The starting design is an 83-residue helical minibinder that lies against a strand, loop and helix near the N-terminus of YbeY, a metalloendoribonuclease from hagfish (Myxinidae).

Target: MGLVIRNAQVAVRIRRALLRQNVARLRALAGAQSARLAVLCSSSERMRALNRTYCGHDEVTDVLAFPNLQIEELGKLPELEYPEDCNLGDIFLGVEYIQDLGRNDNASQECSAEHLHNLLTITTLHGICHLLGYTHESEADWRQMFQKEKDILEDYGRLTGVFLSPLTAMKY

Starting design: MIERLIALAKNPDSSLEEIIDLYLEVSNSPEVYQNPYFEKVEETMDSAFFGIVRVARNGLSEEEAERYKQILINALEYLEEAQ

Folding the sequences together gives this model.
């Protein structure tokens, strides 16, 4: 409970139940199972508008994370007076952009539903790590975030048999 | 809001685009995702929805549109009756 997958676009077919299952596993492995989380599958137009408004970049992007918690210790949920108020925040996924990344990874120029949802999964994890206070503004910050993503994905692979690489490895 | 979408999908004068727009609003509403039976029909609803999108975008037959609409209606009525 407390995990919502919403779809606000029509360009890319999203299997919400599959994504919810994968994200629920990631949230638990990140130690954030008790926190609410919303993941919103969004159009490129919406992602560009959000990126412009809140980040100052007028361009499409793969993910935007909007935290609701003040993280005092990296990767850990804060202790709240009312536990029911624990809302990790919102993650917006630019699903068209992510699908295009999947096509570029494949010599056949097709992005399978499985590959797409693997990309959505690692991209959501990247967003979860941002909501837990991780950044990649410096090389040291990048290494911390990369290691967190890697550790979670290794555990994810042991549970699911699906072995994925961190999104942060694909970024600088 | 489920009743509005059912009525729209059953109305022969409704465009596929109207159905698509209302579905996006309804399927993301608390009325739907908090429904205890939502998980039973979620894949069916979303599959029918993307079928409707495909017909609207590609200009496929009215027969295909009606099949997807009926699948969507049945799933929505299941949610409504379970209330």
């Amino acid at each position: 409970m407390g995990l919502v997958i919403r779809n606000a676009q029509v360009a890319v077919r999203i299997r919400r139940a599959l994504l919810r299952q994968n994200v629920a596993r990631l949230r638990a492995l990140a130690g954030a199972q008790s926190a609410r989380l919303a993941v919103l599958c969004s159009s490129s137009e919406r992602m560009r508008a959000l990126n412009r408004t809140y980040c100052g970049h007028d361009e499409v992007t793969d993910v935007l994370a909007f935290p609701n918690l003040q993280i005092e210790e990296l990767g850990k949920l804060p202790e709240l007076e009312y536990p029911e108020d624990c809302n990790l925040g919102d993650i917006f996924l630019g699903v068209e952009y992510i699908q295009d990344l999947g096509r570029n990874d494949n010599a056949s120029q097709e992005c399978s539903a499985e590959h797409l949802h693997n990309l959505l999964t690692i991209t959501t994890l990247h967003g979860i790590c941002h909501l837990l206070g991780y950044t990649h503004e410096s090389e040291a910050d990048w290494r911390q975030m990369f290691q967190k993503e890697k550790d979670i994905l290794e555990d994810y692979g042991r549970l699911t048999g699906v072995f994925l690489s961190p999104l942060t490895a694909m970024k600088y | 809001m489920i009743e509005r979408l059912i009525a729209l999908a059953k109305n022969p004068d409704s465009s596929l685009e109207e159905i698509i727009d209302l579905y996006l609003e309804v399927s993301n509403s608390p009325e739907v995702y908090q429904n205890p039976y939502f998980e039973k029909v979620e894949e069916t609803m979303d599959s029918a929805f993307f079928g409707i999108v495909r017909v609207a975008r590609n200009g496929l037959s009215e027969e295909e549109a009606e099949r997807y609409k009926q699948i969507l209606i049945n799933a929505l009525e299941y949610l409504e009756e379970a209330q």

The binder's fourth helix faces target V10 and V12 with greasy side chains, and target R15, R16 and R20 with acidic ones. Binder N28 and Y33 hydrogen-bond to the target strand. All structures and outcomes here are computed, and none has been tested experimentally.

Problem: Binder I20 and L24 graze the target around V10, N28 hydrogen-bonds to target N7 and R16, and E43 pairs with target R15. What does I20T+L24Y+N28Y+E43H do?

Solution: Predicted affinity is far lower, and no reliable pose emerges. Losing the polar partners at 28 and 43 may matter, but the mutations cannot be separated.

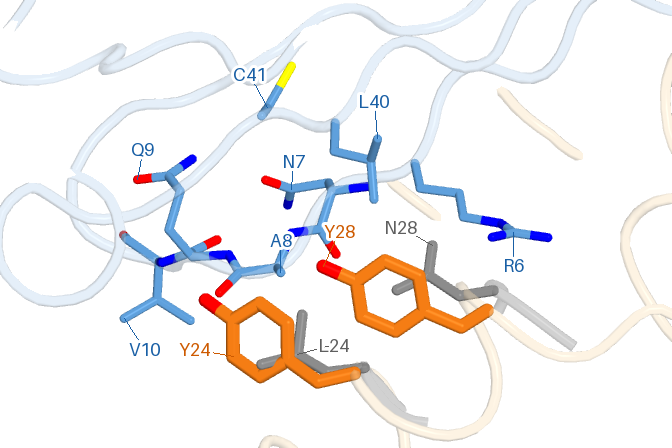
N28Y and L24Y are overlaid on the starting pose near target R6 to V10, with old side chains gray, new ones orange and target residues blue. The close-ups each come from a single predicted structure, whose polar contacts are dashed; the text follows the consensus of the predictions, so the two can differ.

Problem: Binder E42 forms salt bridges with target R16 and R20, as E43 does with R15. How does E42F+E43K fare?

Solution: It ranks far worse, with no dependable placement. Removing acids and adding a positive charge probably sits badly with these arginines.

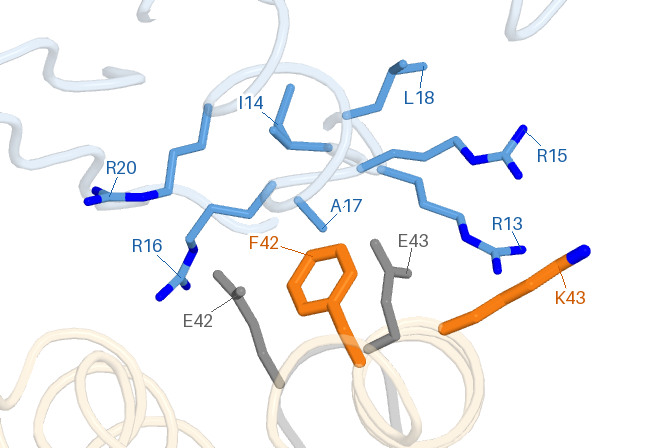
E42F and E43K are shown beside target R15, R16 and R20.

Problem: What if the same arginine-pairing glutamates undergo E42L+E43D?

Solution: This mutant ranks better and becomes the best design so far. L42 rests against target R16 and A17, while D43 keeps the bridge to R15. Binder S27 gains a hydrogen bond to target R16, and binder E39 takes over target R20. Leucine plausibly suits alanine and arginine's hydrocarbon stem while nearby acids satisfy the charges.

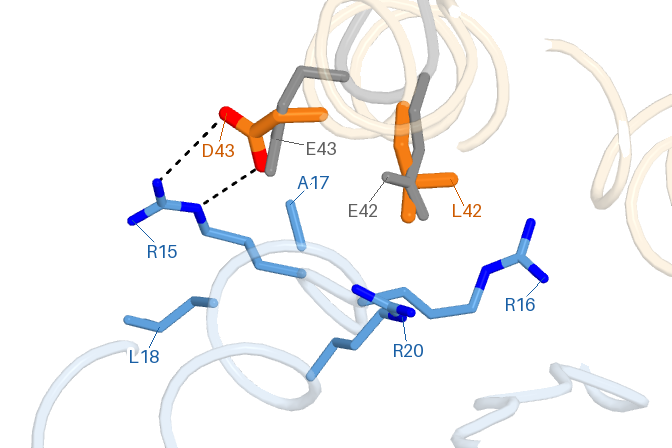
E42L and E43D are shown with target R15, R16, A17 and R20.

Problem: Binder Y33 leans on target V4. What comes of Y33M?

Solution: The ranking is about the same, so tyrosine stays. Methionine touches target V4 and R6, suggesting that a flexible chain can replace the ring. Binder D43 gains a hydrogen bond to target R13, while V53 loses target V10.

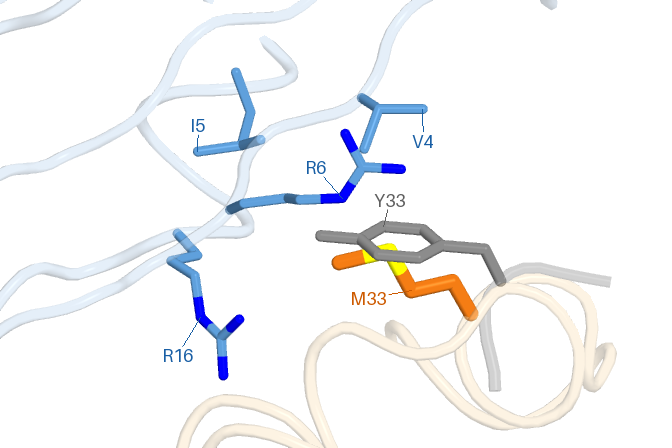
Y33M is shown near target V4 and R6.

Problem: Binder Y68, in the fifth helix, has no lasting target contact. Does Y68H matter?

Solution: It is predicted to weaken binding and is dropped. Histidine makes no steady contact either. The shifts at binder D43 and V53 match those seen with the neutral Y33M, so contacts do not explain the decline.

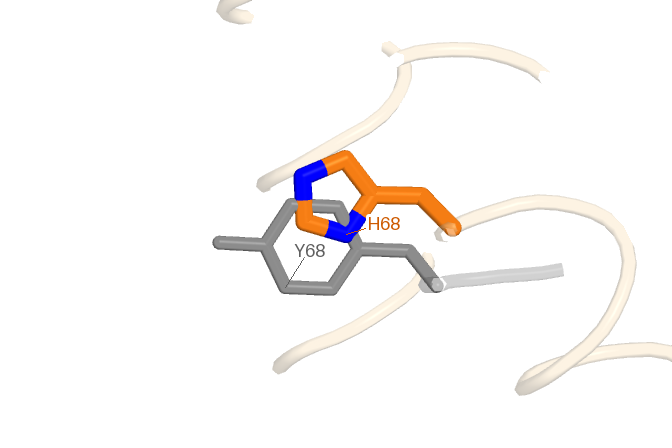
Y68H is shown with no target residue close enough to draw.

Problem: Binder Y23 brushes target R16, and S47 hydrogen-bonds to target R13. How does Y23W+S47Y compare?

Solution: It comes out behind in the prediction. W23 still only brushes target R16, and Y47 lies against R13 without the hydrogen bond. The extra bulk apparently buys little.

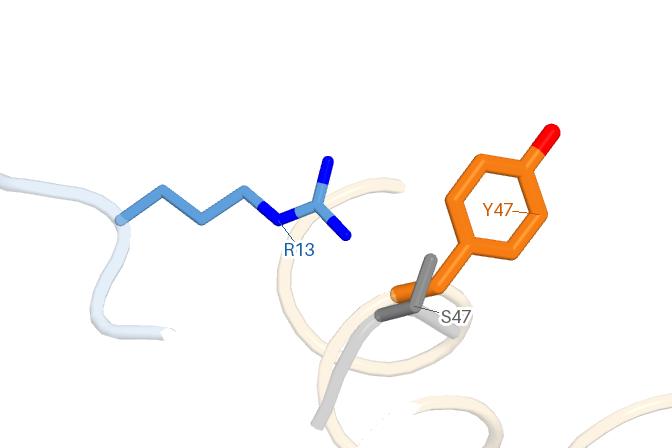
S47Y is shown beside target R13.

Problem: Binder N28 bonds to target N7 and R16, L42 covers target R16 and A17, F50 spans target V10, V12 and R13, and R57 bonds to the backbone of target V10. What follows from N28L+L42M+F50Y+R57A?

Solution: The mutant is predicted to bind far more weakly, and its position is uncertain. Leucine and alanine cannot make the lost side-chain hydrogen bonds, though any of these mutations could be responsible.

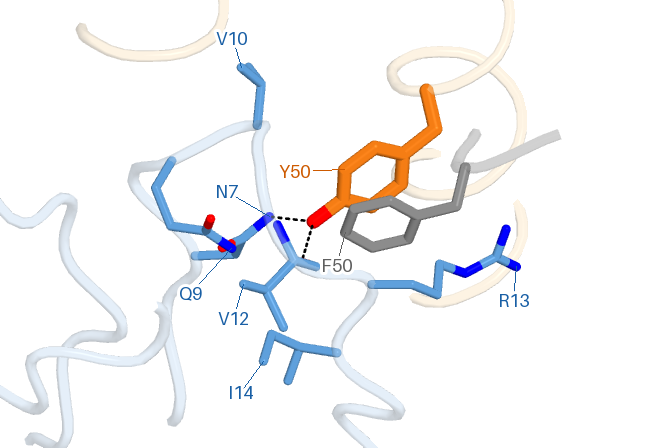
F50Y is shown among target V10, V12, R13 and I14.

Problem: Binder E39 pairs with target R20, while S61 sits in a loop without steady target contact. What about E39L+S61D?

Solution: Predicted affinity is higher, and both mutations are carried forward. L39 lies along target R20, and D61 stays clear of the target. Leucine may again favor an arginine stem, or the aspartate may help indirectly.

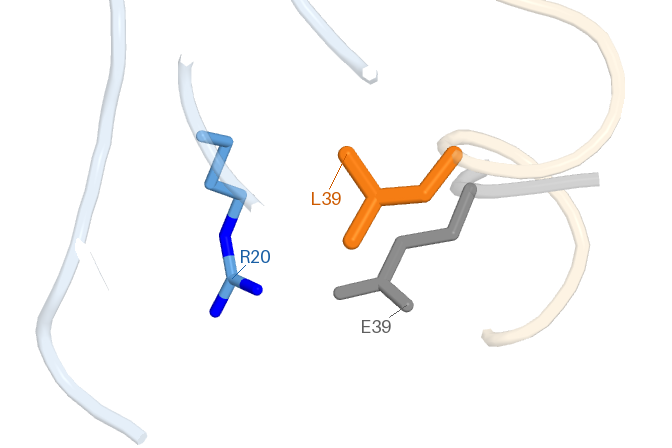
E39L is shown next to target R20.

Problem: Binder F50 now covers target V10, V12, R13 and I14, with V53 also on target V10. How does F50L+V53I rank?

Solution: It ranks far worse and has no convincing pose. Both replacements are hydrophobic, so shape probably matters: leucine lacks the broad ring, and isoleucine may crowd the loop.

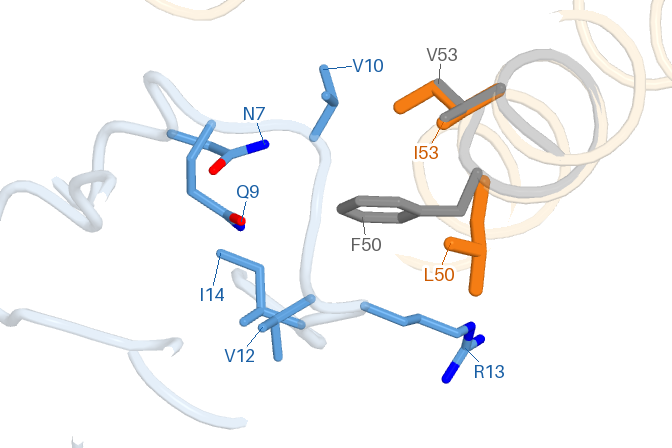
F50L and V53I are overlaid on the earlier pose near target V10, V12, R13 and I14.

Problem: Binder D43 now touches target R15 and hydrogen-bonds to the backbone of target R16, A17 and L18, while F50 covers the loop. What happens with D43S+F50K?

Solution: The pair is predicted to weaken binding greatly, leaving the pose unresolved. Serine lacks the carboxylate, and lysine would bring charge to a greasy patch beside target R13. Either could be costly.

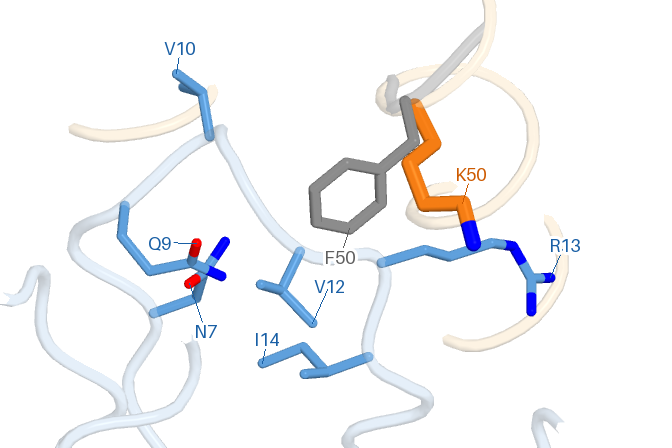
F50K is overlaid on the earlier pose beside target V10, V12, R13 and I14.

Problem: Binder Y23 skims target R16, L42 meets target R16 and A17, S47 bonds to target R13, and F50 lies across the loop. Where does Y23M+L42F+S47G+F50I land?

Solution: It falls far behind in the prediction, without a trustworthy pose. Loss of the F50 ring is again a suspect, as are crowding at 42 and a helix-loosening glycine.

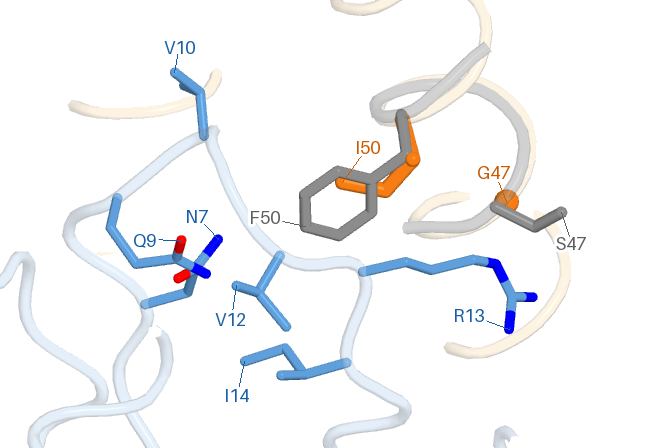
F50I and S47G are overlaid on the earlier pose near target V10, V12, R13 and I14.

Problem: Binder D43 holds the backbone of target R16 to L18. What does D43L do alone?

Solution: Predicted affinity is far lower, and no clear pose survives. Backbone NH groups at the start of a helix welcome a carboxylate, and leucine cannot accept their hydrogen bonds. That would fit the poor showing of mutants with histidine, lysine or serine here.

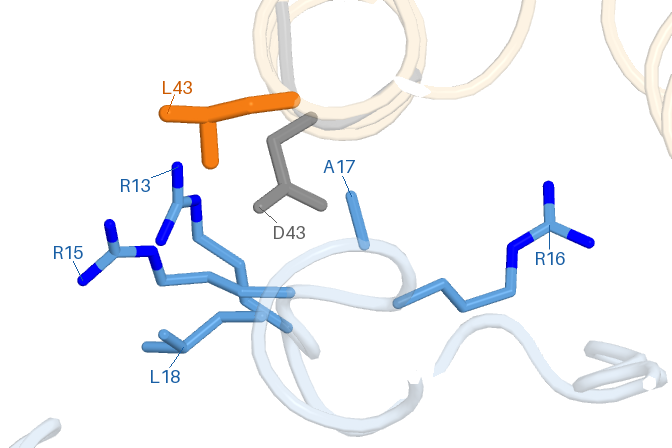
D43L is overlaid on the earlier pose beside target R15, R16, A17 and L18.

Problem: Binder R54, on the fourth helix, makes no persistent target contact. What is the effect of R54S?

Solution: The mutant is predicted to bind more tightly and becomes the best design so far. Serine adds no contact, and binder S47 even loses its bond to target R13. Less positive charge near an arginine-rich site may help, but the contacts offer no explanation.

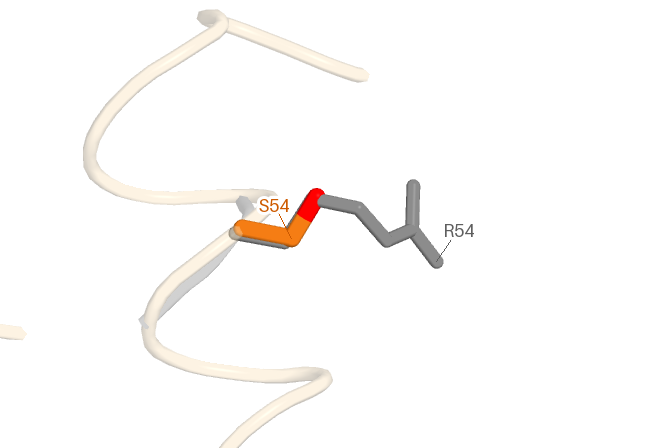
R54S is shown with no target residue within drawing range.

Problem: Binder S47 and G51 now just graze target R13. How does S47G+G51M perform?

Solution: It ranks far worse. G47 still grazes target R13, M51 finds no steady partner, and binder F50 loses target I14. The pair may disturb how this helix seats its phenylalanine.

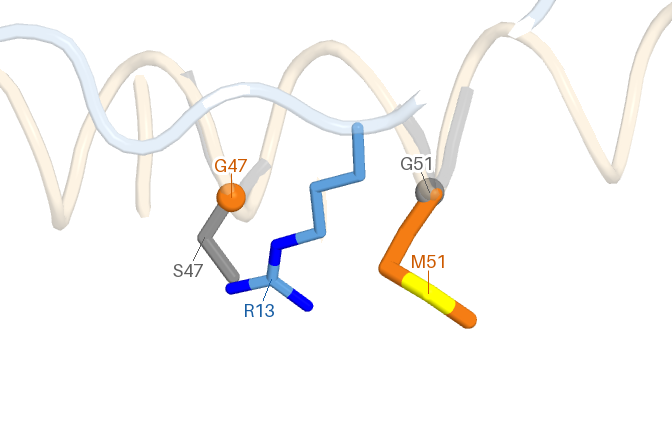
S47G and G51M are shown near target R13.

Problem: Binder L42 rests on target R16 and A17, and F49 on target V10. What results from L42A+F49M?

Solution: Predicted affinity drops sharply. A42 and M49 hardly reach the target. Binder I20 and L24 settle onto the target loop, but F50 loses target V10, and Y33 and D43 lose bonds to the target backbone. The smaller side chains seem to let the binder shift.

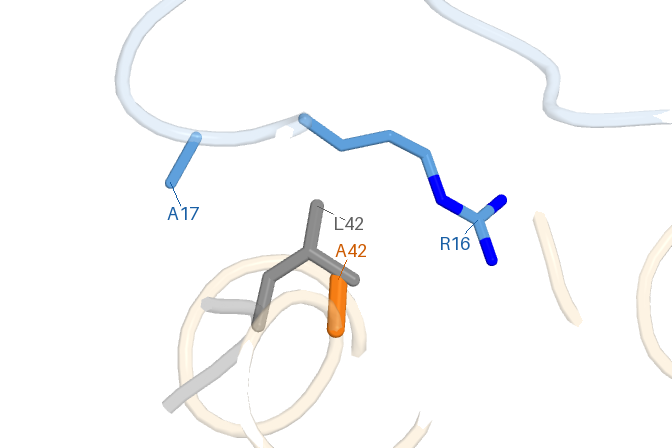
L42A is shown with target R16 and A17.

Problem: Binder Y33 touches target V4 and bonds to the backbone of target I5, while binder I2, R4 and Q70 have no steady target contacts. What does I2L+R4K+Y33M+Q70K do?

Solution: It comes out ahead in the prediction and is kept. M33 lies on target V4 and R6, the other new residues stay off the interface, and binder D43 loses some contacts with target R15 to A17. Y33M alone was neutral earlier, so the source of the gain is unclear.

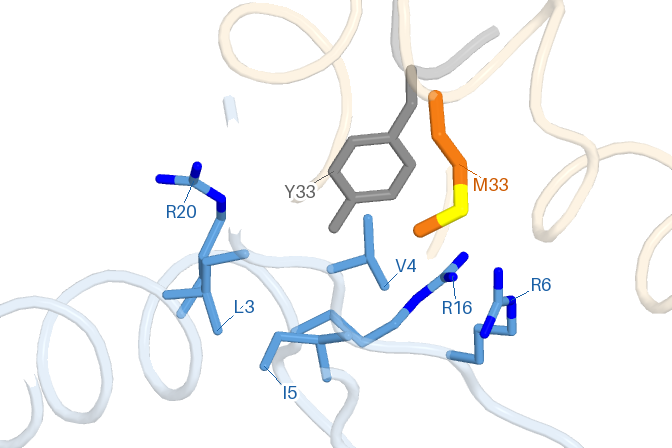
Y33M is shown alongside target V4, I5 and R6.

That mutant is the best overall, ranking far better than the start with a confidently predicted interface.

Final design: MLEKLIALAKNPDSSLEEIIDLYLEVSNSPEVMQNPYFLKVLDTMDSAFFGIVSVARNGLDEEEAERYKKILINALEYLEEAQ

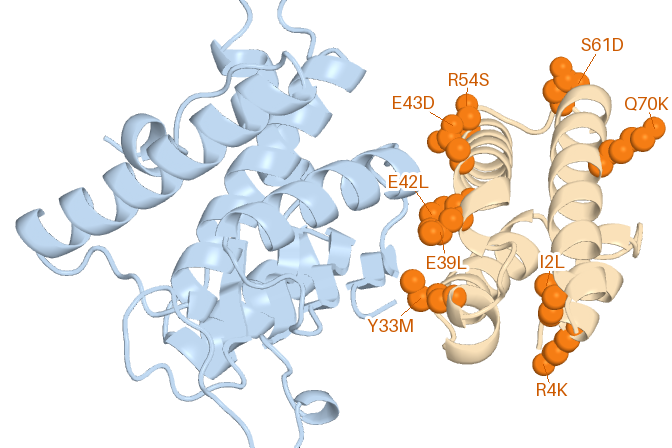
The final complex shows the target in pale blue, the binder in pale orange and side chains that differ from the start as orange spheres.

The predictions favor a hydrophobic cover for the target loop from V10 to I14, supplied by binder F50 and V53, with R57 bonding to its backbone. They favor an acid at binder 43 beside target R15, and leucines at 39 and 42 against target R20, R16 and A17. Binder S27, N28 and D46 give target R16 polar partners, N28 also holds target N7, and S47 reaches target R13 in the final model. Position 33 accepts tyrosine or methionine over target V4.

The clearest thing to avoid is losing the acid at binder 43. Every mutant replacing F50 or N28 also ranks far worse, as do those with alanine, methionine or phenylalanine at 42, although all carry other mutations. Positions off the interface deserve care too, since mutations at 54 and 68 move predicted affinity in opposite directions.